# Fitting a nanobody to the helical face of an ABM domain

The site on this ABM domain-containing protein posed a problem of mixed chemistry. Its helices and neighbouring strands set nonpolar side chains among acids, bases and glutamines, so a binder had to cover greasy surface without stranding polar groups away from water.

Target sequence: MALKLIAEDFIQPDCIDSVLPLYQELVEKTRTEAGCIAYDLYHDHKQIGHFVFIEEWVDRSALERHVQSEHFQRLVPQIDQYQTQAGRFTHLHGFETLLPNKEDQ

Starting nanobody: EVQLVESGGGVVQPGGSLRLSCAASGFTISGLWLYWYRQAAGIERELIASIDPDGTTKYVDSVKGRFTISRDNSENTMYLQMNSLRAEDTGLYYCATYIASDDRRQTVWGQGTLVTVSS

Backbone model:
């Protein structure tokens, strides 16, 4: 089953120009990975420095390979030095997984 | 608690050598990518060397041929051998790695060890 997650970074506003090329390379290279369904980066227009990744992966192995990739391992620590707080990760399931089993209707 | 602790910094003359160590505790370095960064006064922290889990190394041009990153997974420690040191190598040297699990995703940094190359 595909994995969907949200990853949030909190970047010092004065350092945004320093992170943009790092984010650009990270997004570009991640989108070429086998098993990457979506890897999209947004900035929060009401909170300067708040960046949100919306990600979808074919399975957990694809996500694990992403974290171990050369581009992730080289770029993410460099980005992290500019964070004002720890990033946040939210693993998502479709709300339908909370519904009763259809067979029991 | 996860930690990285650097050691081996000091004062050396130009052309001298130092060996930095980075000891990990609270986690194992096996399977992780390991990094050295440096920060000169008034400059942002710069990635200078990396070593992947298989031992493949990469360096920025300014240190290539003079610095050697290595790892000893059995001692849970990585090293930076610095040869032919120059005044511009003066700065704080940090080791780093990235730890990922469902419960924890973070870059772990050491506190830094100071290297001064004085003429």
């Amino acid at each position: 089953m595909a994995l969907k997650l949200i990853a949030e970074d909190f970047i010092q506003p004065d350092c945004i120009d320093s992170v943009l090329p790092l984010y650009q390379e990270l997004v570009e290279k991640t989108r070429t990975e086998a098993g990457c369904i979506a890897y999209d980066l947004y900035h929060d227009h009401k909170q300067i420095g708040h960046f949100v990744f919306i990600e979808e992966w074919v399975d957990r192995s694809a996500l694990e390979r992403h974290v171990q990739s050369e581009h992730f391992q080289r770029l993410v620590p460099q980005i992290d030095q500019y964070q004002t707080q720890a990033g946040r990760f939210t693993h998502l399931h479709g709300f339908e997984t909370l519904l009763p089993n259809k067979e029991d209707q | 608690e996860v930690q990285l602790v650097e050691s081996g910094g000091g004062v050396v003359q130009p052309g001298g050598s130092l060996r930095l160590s980075c000891a990990a505790s609270g986690f194992t370095i096996s399977g992780l990518w390991l990094y050295w960064y440096r920060q000169a006064a008034g400059i942002e922290r710069e990635l200078i060397a990396s070593i992947d889990p298989d031992g493949t190394t990469k360096y920025v041009d300014s240190v290539k041929g003079r610095f050697t990153i290595s790892r000893d997974n059995s001692e849970n420690t990585m090293y930076l051998q610095m040869n032919s040191l120059r005044a511009e190598d003066t700065g704080l040297y940090y080791c780093a790695t990235y730890i990922a699990s469902d419960d924890r995703r973070q870059t772990v940094w050491g506190q830094g060890t100071l290297v001064t190359v004085s003429s």

All structures and effects described here were predicted by computation, and none was confirmed by experiment. Numbering runs sequentially along each chain and follows no antibody scheme.

In the starting model, binder W33 and Y35 in CDR1 lay against target Q73, and binder K58 in CDR2 paired with target E70. CDR3 contributed Y98, R105 and T107, while the framework reached target Q78, Q81 and Y82. Each variant was built on, and compared with, the best design up to that point, called the parent sequence.

## W33Y

The binder was changed by W33Y, and what followed was weaker predicted binding. The tryptophan had rested against target E70 and Q73 and hydrogen-bonded to the backbone of target Q68. The variant could not be placed reliably, but a smaller ring with a differently positioned donor may have been unable to do both jobs.

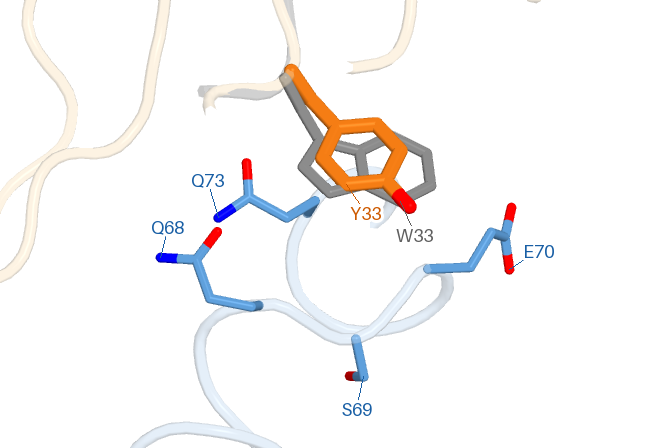
W33Y beside target Q68, E70 and Q73, with the old side chain in gray, the new one in orange and target residues in blue. Throughout, dashed lines are the polar contacts of just the one model drawn; the description keeps to bonds found in a majority of the models.

## W33F/Y35K

When it came to W33F/Y35K, modelled binding got worse. Phenylalanine lacked the tryptophan's hydrogen-bond donor, and lysine replaced a tyrosine that had hydrogen-bonded to target Q73 and covered target P77. No dependable pose emerged, and either replacement could have been responsible.

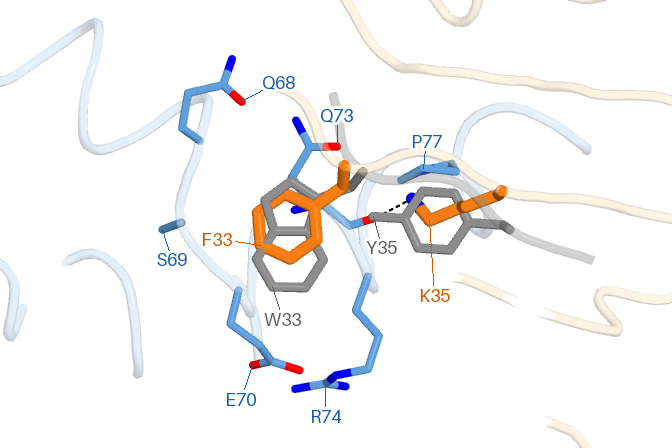
W33F/Y35K near target Q68, E70, Q73, R74 and P77.

## W33Q/K58H/T107N

The binder was modified through W33Q/K58H/T107N, and its predicted affinity fell sharply. The replacements removed the indole, the lysine that paired with target E70, and the threonine that met target P77 and D80. The docking became uncertain, plausibly because separate anchors were disturbed together.

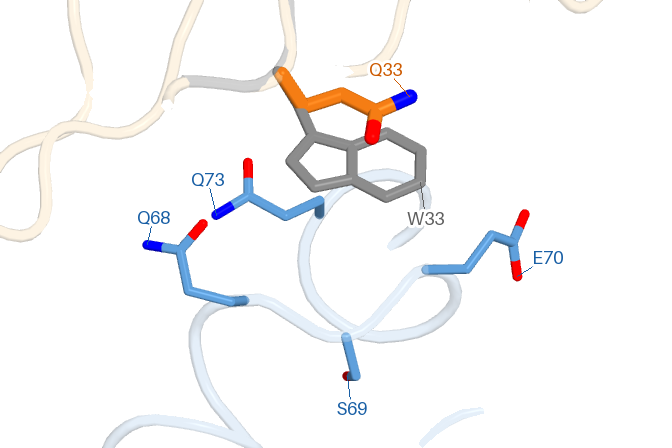
W33Q, laid onto the parent pose, with target Q68, E70 and Q73.

## D102N/T107N

According to the structural model, D102N/T107N decreased binding. Binder D102 had made no lasting contact, whereas binder T107 had hydrogen-bonded to target D80. That made the threonine the likelier loss, although the unresolved pose left room for an effect of either replacement on the loop.

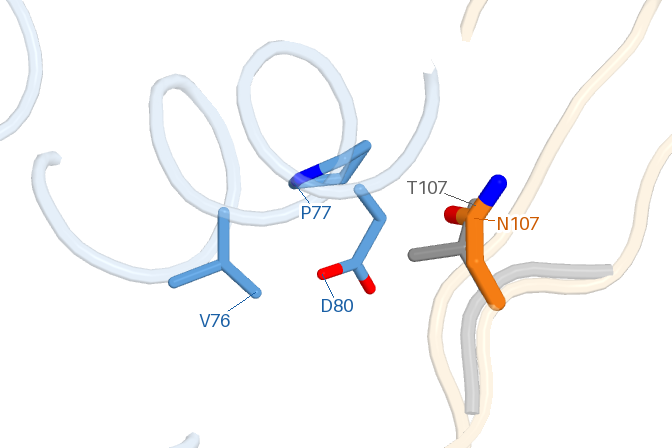
T107N, superimposed on the parent pose, with target V76, P77 and D80.

## W33Q/Y98R/R105Y

With W33Q/Y98R/R105Y engineered in, the binder was predicted to be a much looser partner. Binder Y98 had sat against target V67, F72 and V76, a nonpolar patch that probably suited arginine poorly. However, the indole and the arginine touching target F89 were replaced too, and no trustworthy geometry separated these effects.

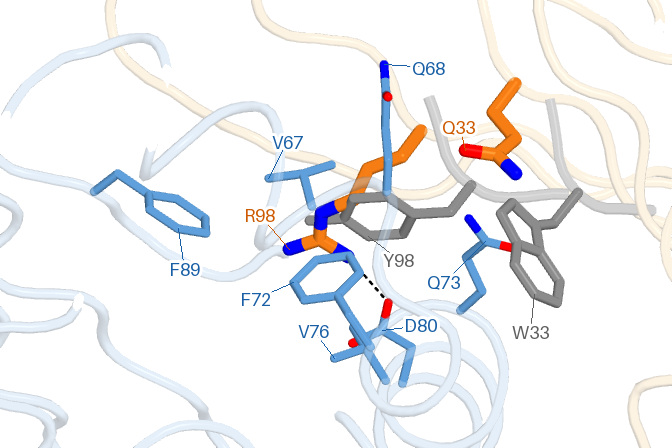
Y98R and W33Q among target V67, Q68, F72, Q73 and V76.

## Y35E

As for Y35E, it improved predicted affinity, and this variant became the parent sequence. The tyrosine's hydrogen bonds to target Q73 disappeared, and the glutamate only grazed target Q73, R74 and P77. Attraction to that arginine was conceivable, but the contacts did not really explain the gain.

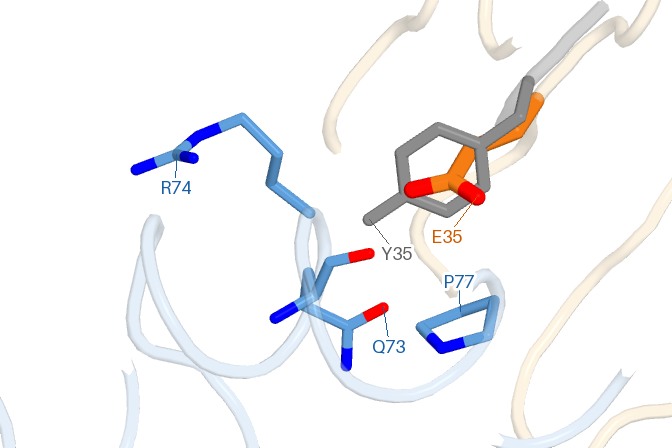
Y35E beside target Q73, R74 and P77.

## Q106R

Changing the binder by Q106R led to a large impairment in computed binding. The glutamine had only brushed target D80. An arginine might have been expected to pair with that acid, yet the model found no settled complex, and the parent's contacts offered no clear reason.

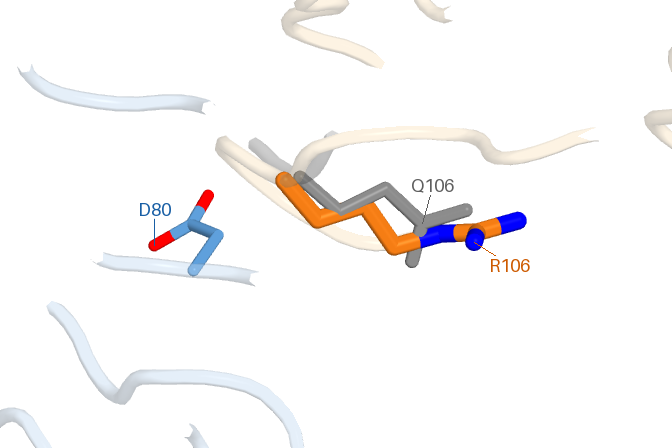
Q106R, overlaid on the parent pose, near target D80.

## W33Q/P53L/R105F

In the case of W33Q/P53L/R105F, predicted binding got much worse. Binder W33 had engaged target Q68, E70 and Q73, binder P53 had skimmed target Q68, and binder R105 had leaned on target F89. Losing the indole was again a reasonable suspect, though the new arrangement was too uncertain to read.

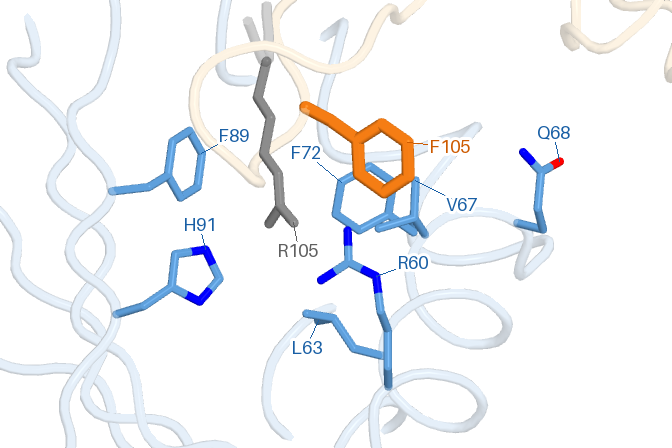
R105F, laid onto the parent pose, with target R60, L63, V67, F72 and F89.

## G31P/P53A/K58V/Y98F

Through G31P/P53A/K58V/Y98F, the binder's expected affinity fell steeply. Valine could not keep the salt bridge to target E70, and phenylalanine dropped the hydroxyl of binder Y98. Adding one proline and removing another may also have reshaped the loops near target Q68, but there was no reliable structure to check.

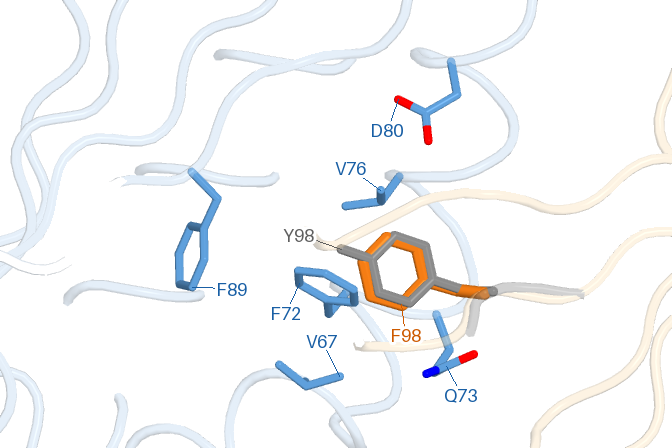
Y98F among target V67, F72, V76 and D80.

## A100F

The model indicated that A100F greatly decreased binding. The alanine had no persistent target contact, and with phenylalanine the nanobody's position became ill defined. Perhaps CDR3, as it then stood, could not accommodate the ring.

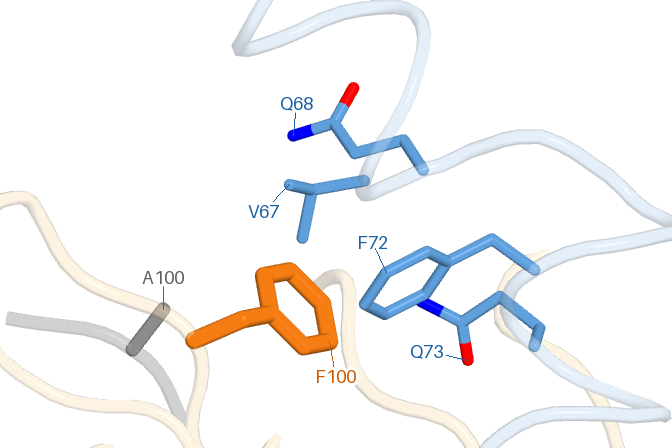
A100F near target V67, Q68, F72 and Q73.

## E35D/A100F/R104L/Q106N

Engineering in E35D/A100F/R104L/Q106N made the binder a tighter predicted partner, and all four replacements were carried forward. Binder F100 now lay against target R60, L63 and V67, covering surface that alanine had not held. Binder D35 and N106 made only glancing contacts, and binder L104 made none consistently.

Since A100F alone had been harmful, the ring's value apparently depended on its companions, although which of them mattered remained open.

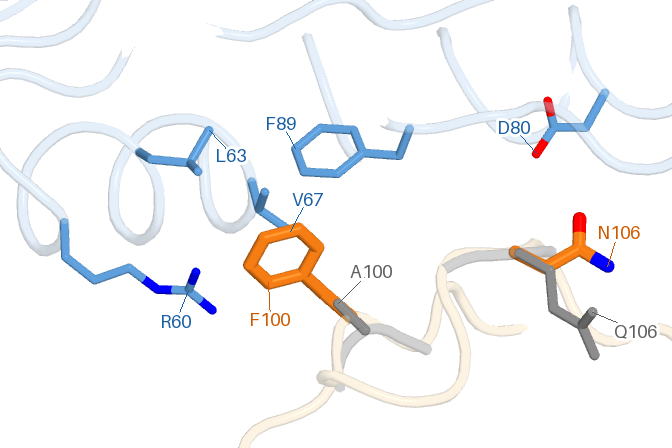
A100F and Q106N with target R60, L63, V67, D80 and F89.

## D35F/R105L

As for D35F/R105L, it improved modelled affinity and gave the next parent sequence. Binder R105 had touched target F89 but sat close to the like charge of target R60. Leucine removed that apparent repulsion and nestled among target V67, F72 and F89, while binder F35 settled against target P77.

The pose also shifted. Binder Y37 left target Q78 for Q81 and a hydrogen bond to the P77 backbone, binder E44 reached target C15, and binder W33 lost its hydrogen bond to target Q68 and its contact with target E70. Neither replacement could be credited alone.

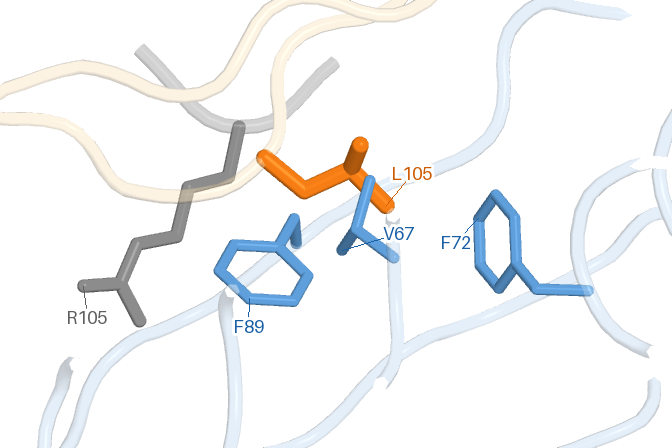
R105L with target V67, F72 and F89, the old binder laid onto the new pose.

## W33Y/F100G/S101Q/L105M

The binder was altered by W33Y/F100G/S101Q/L105M, and a severe loss of predicted binding followed. Glycine removed the ring that had covered target R60, L63 and E64, and probably loosened the loop where the backbone of binder S101 had bonded to target R60. W33Y had also hurt earlier on its own. No convincing pose was available to apportion the loss.

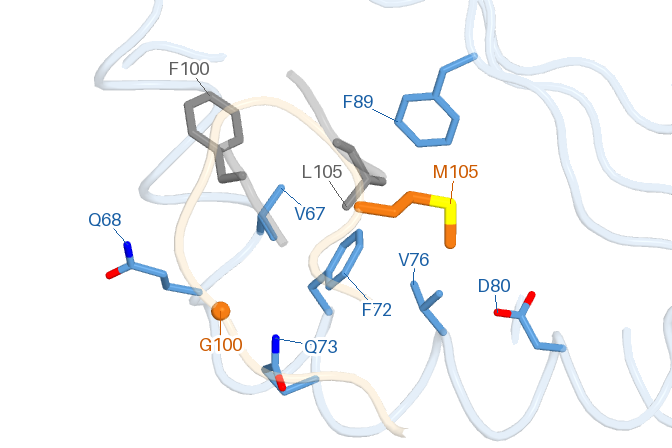
L105M and F100G near target V67, F72, V76 and F89.

## L32K/D103T/T107K

When it came to L32K/D103T/T107K, computed binding got better, and the variant became the parent sequence. Binder T107 had by then lost steady contact with the target, whereas the longer, positive lysine formed a salt bridge with target D80. This was the most direct explanation, though an unisolated one, since binder K32 and T103 made no regular contact.

Elsewhere, binder W33 regained target E70 and binder Y98 leaned onto target D80. Binder E44 left target C15, and binder K58 came near the like charge of target R74.

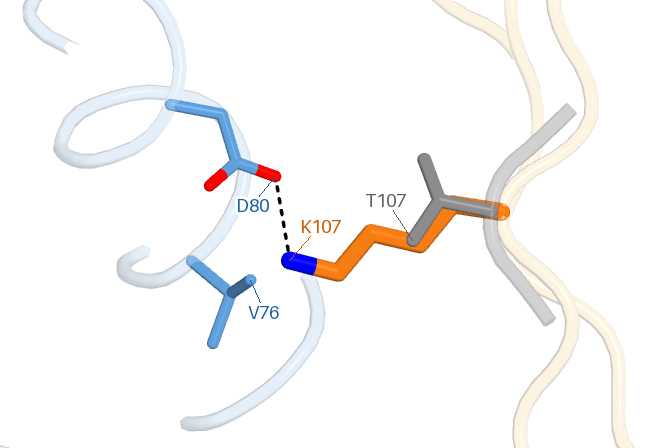
T107K beside target V76 and D80.

## F35Q/Y98N/F100I/D102E

Once the binder was modified through F35Q/Y98N/F100I/D102E, its predicted affinity dropped heavily. Its F35 had covered target P77, its Y98 had spanned target F72, V76, P77 and D80, and its F100 had lain along the target helix from R60 to V67. Stripping these rings probably mattered more than lengthening a peripheral acid, but the complex could not be modelled with confidence.

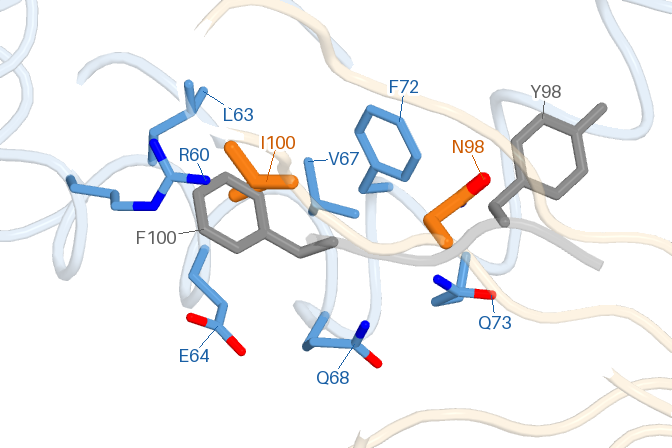
Y98N and F100I with target R60, L63, E64, V67, F72 and Q73.

## L104I/L105F

According to the model, L104I/L105F strongly decreased binding. In the parent, binder L104 had come to rest against target L63, F89 and H91, whereas isoleucine merely grazed the histidine. Binder F105 kept the leucine's partners, and binder K107 gained packing against target D80, but binder Y98 lost its own packing there and binder F100 slipped from target V67. Altered branching and added bulk may have upset a close fit.

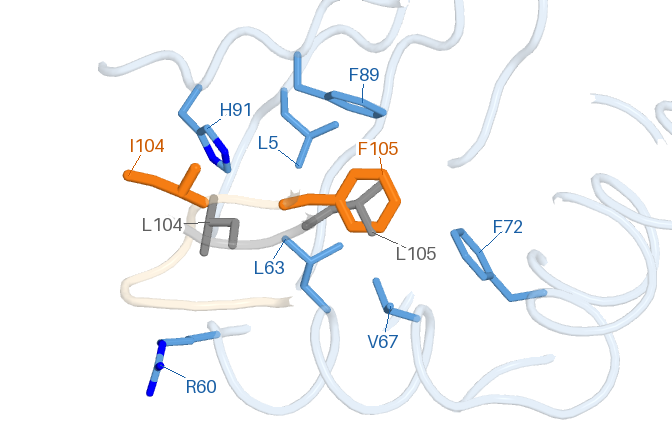
L105F and L104I among target L63, V67, F72, F89 and H91.

## K107E

With K107E built in, the binder was expected to be a far looser partner. The replacement put an acid where lysine had paired with target D80. Although no secure pose remained, exchanging attraction for repulsion was the natural reading, and it supported a role for the salt bridge.

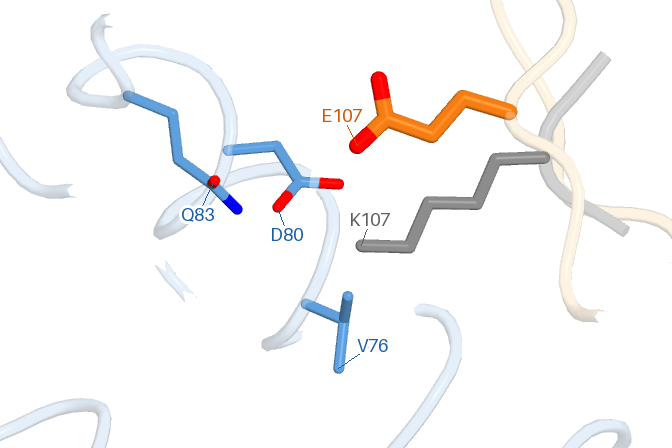
K107E near target V76, D80 and Q83.

## W33N/F100H

As for W33N/F100H, it greatly weakened predicted affinity. Binder N33 hydrogen-bonded to target Q73 but no longer covered target E70. Binder H100 kept target L63, E64 and V67 but lost target R60, as did the backbone of binder S101, and binder L104 left target L63. New contacts with target Q68, Y82 and F89 apparently did not compensate for the smaller, more polar side chains.

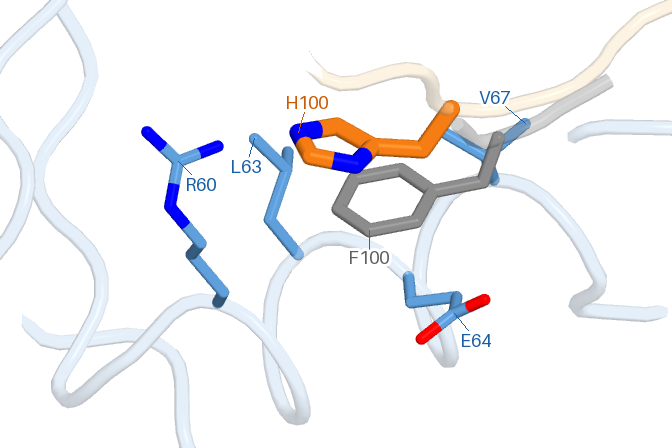
F100H beside target R60, L63, E64 and V67.

## What this target wants from a binder

The best design was the variant that introduced L32K/D103T/T107K. Relative to the start it carried L32K/Y35F/A100F/D103T/R104L/R105L/Q106N/T107K, and it had a confidently modelled interface with far better predicted binding.

Final sequence: EVQLVESGGGVVQPGGSLRLSCAASGFTISGKWLFWYRQAAGIERELIASIDPDGTTKYVDSVKGRFTISRDNSENTMYLQMNSLRAEDTGLYYCATYIFSDTLLNKVWGQGTLVTVSS

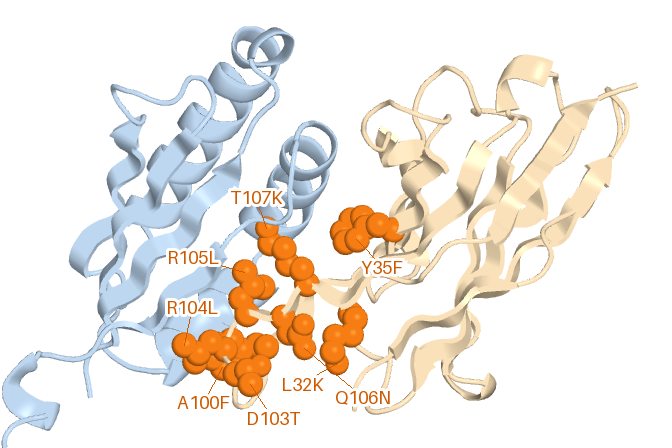
The whole final complex, with the target in pale blue, the binder in pale orange and side chains that differ from the start as orange spheres.

The predictions favored a largely nonpolar CDR3 surface, with binder Y98, F100, L104 and L105 spread over target L63, V67, F72, V76 and F89. Beside it they favored a lysine at binder position 107 facing target D80, and a tryptophan at binder position 33 against target E70 and Q73. Every variant that replaced the tryptophan fared worse. Binder position 35 was more permissive, ending as a phenylalanine on target P77, with framework Y37 and L47 of the binder alongside.

The predictions disfavored an acid opposite target D80, arginine at binder position 106, and combinations that stripped the aromatic side chains or reshaped the paired leucines. They also suggested keeping positive charge away from target R60. These preferences depended on context, since the phenylalanine at binder position 100 was harmful alone yet became part of the modelled interface when other residues changed with it.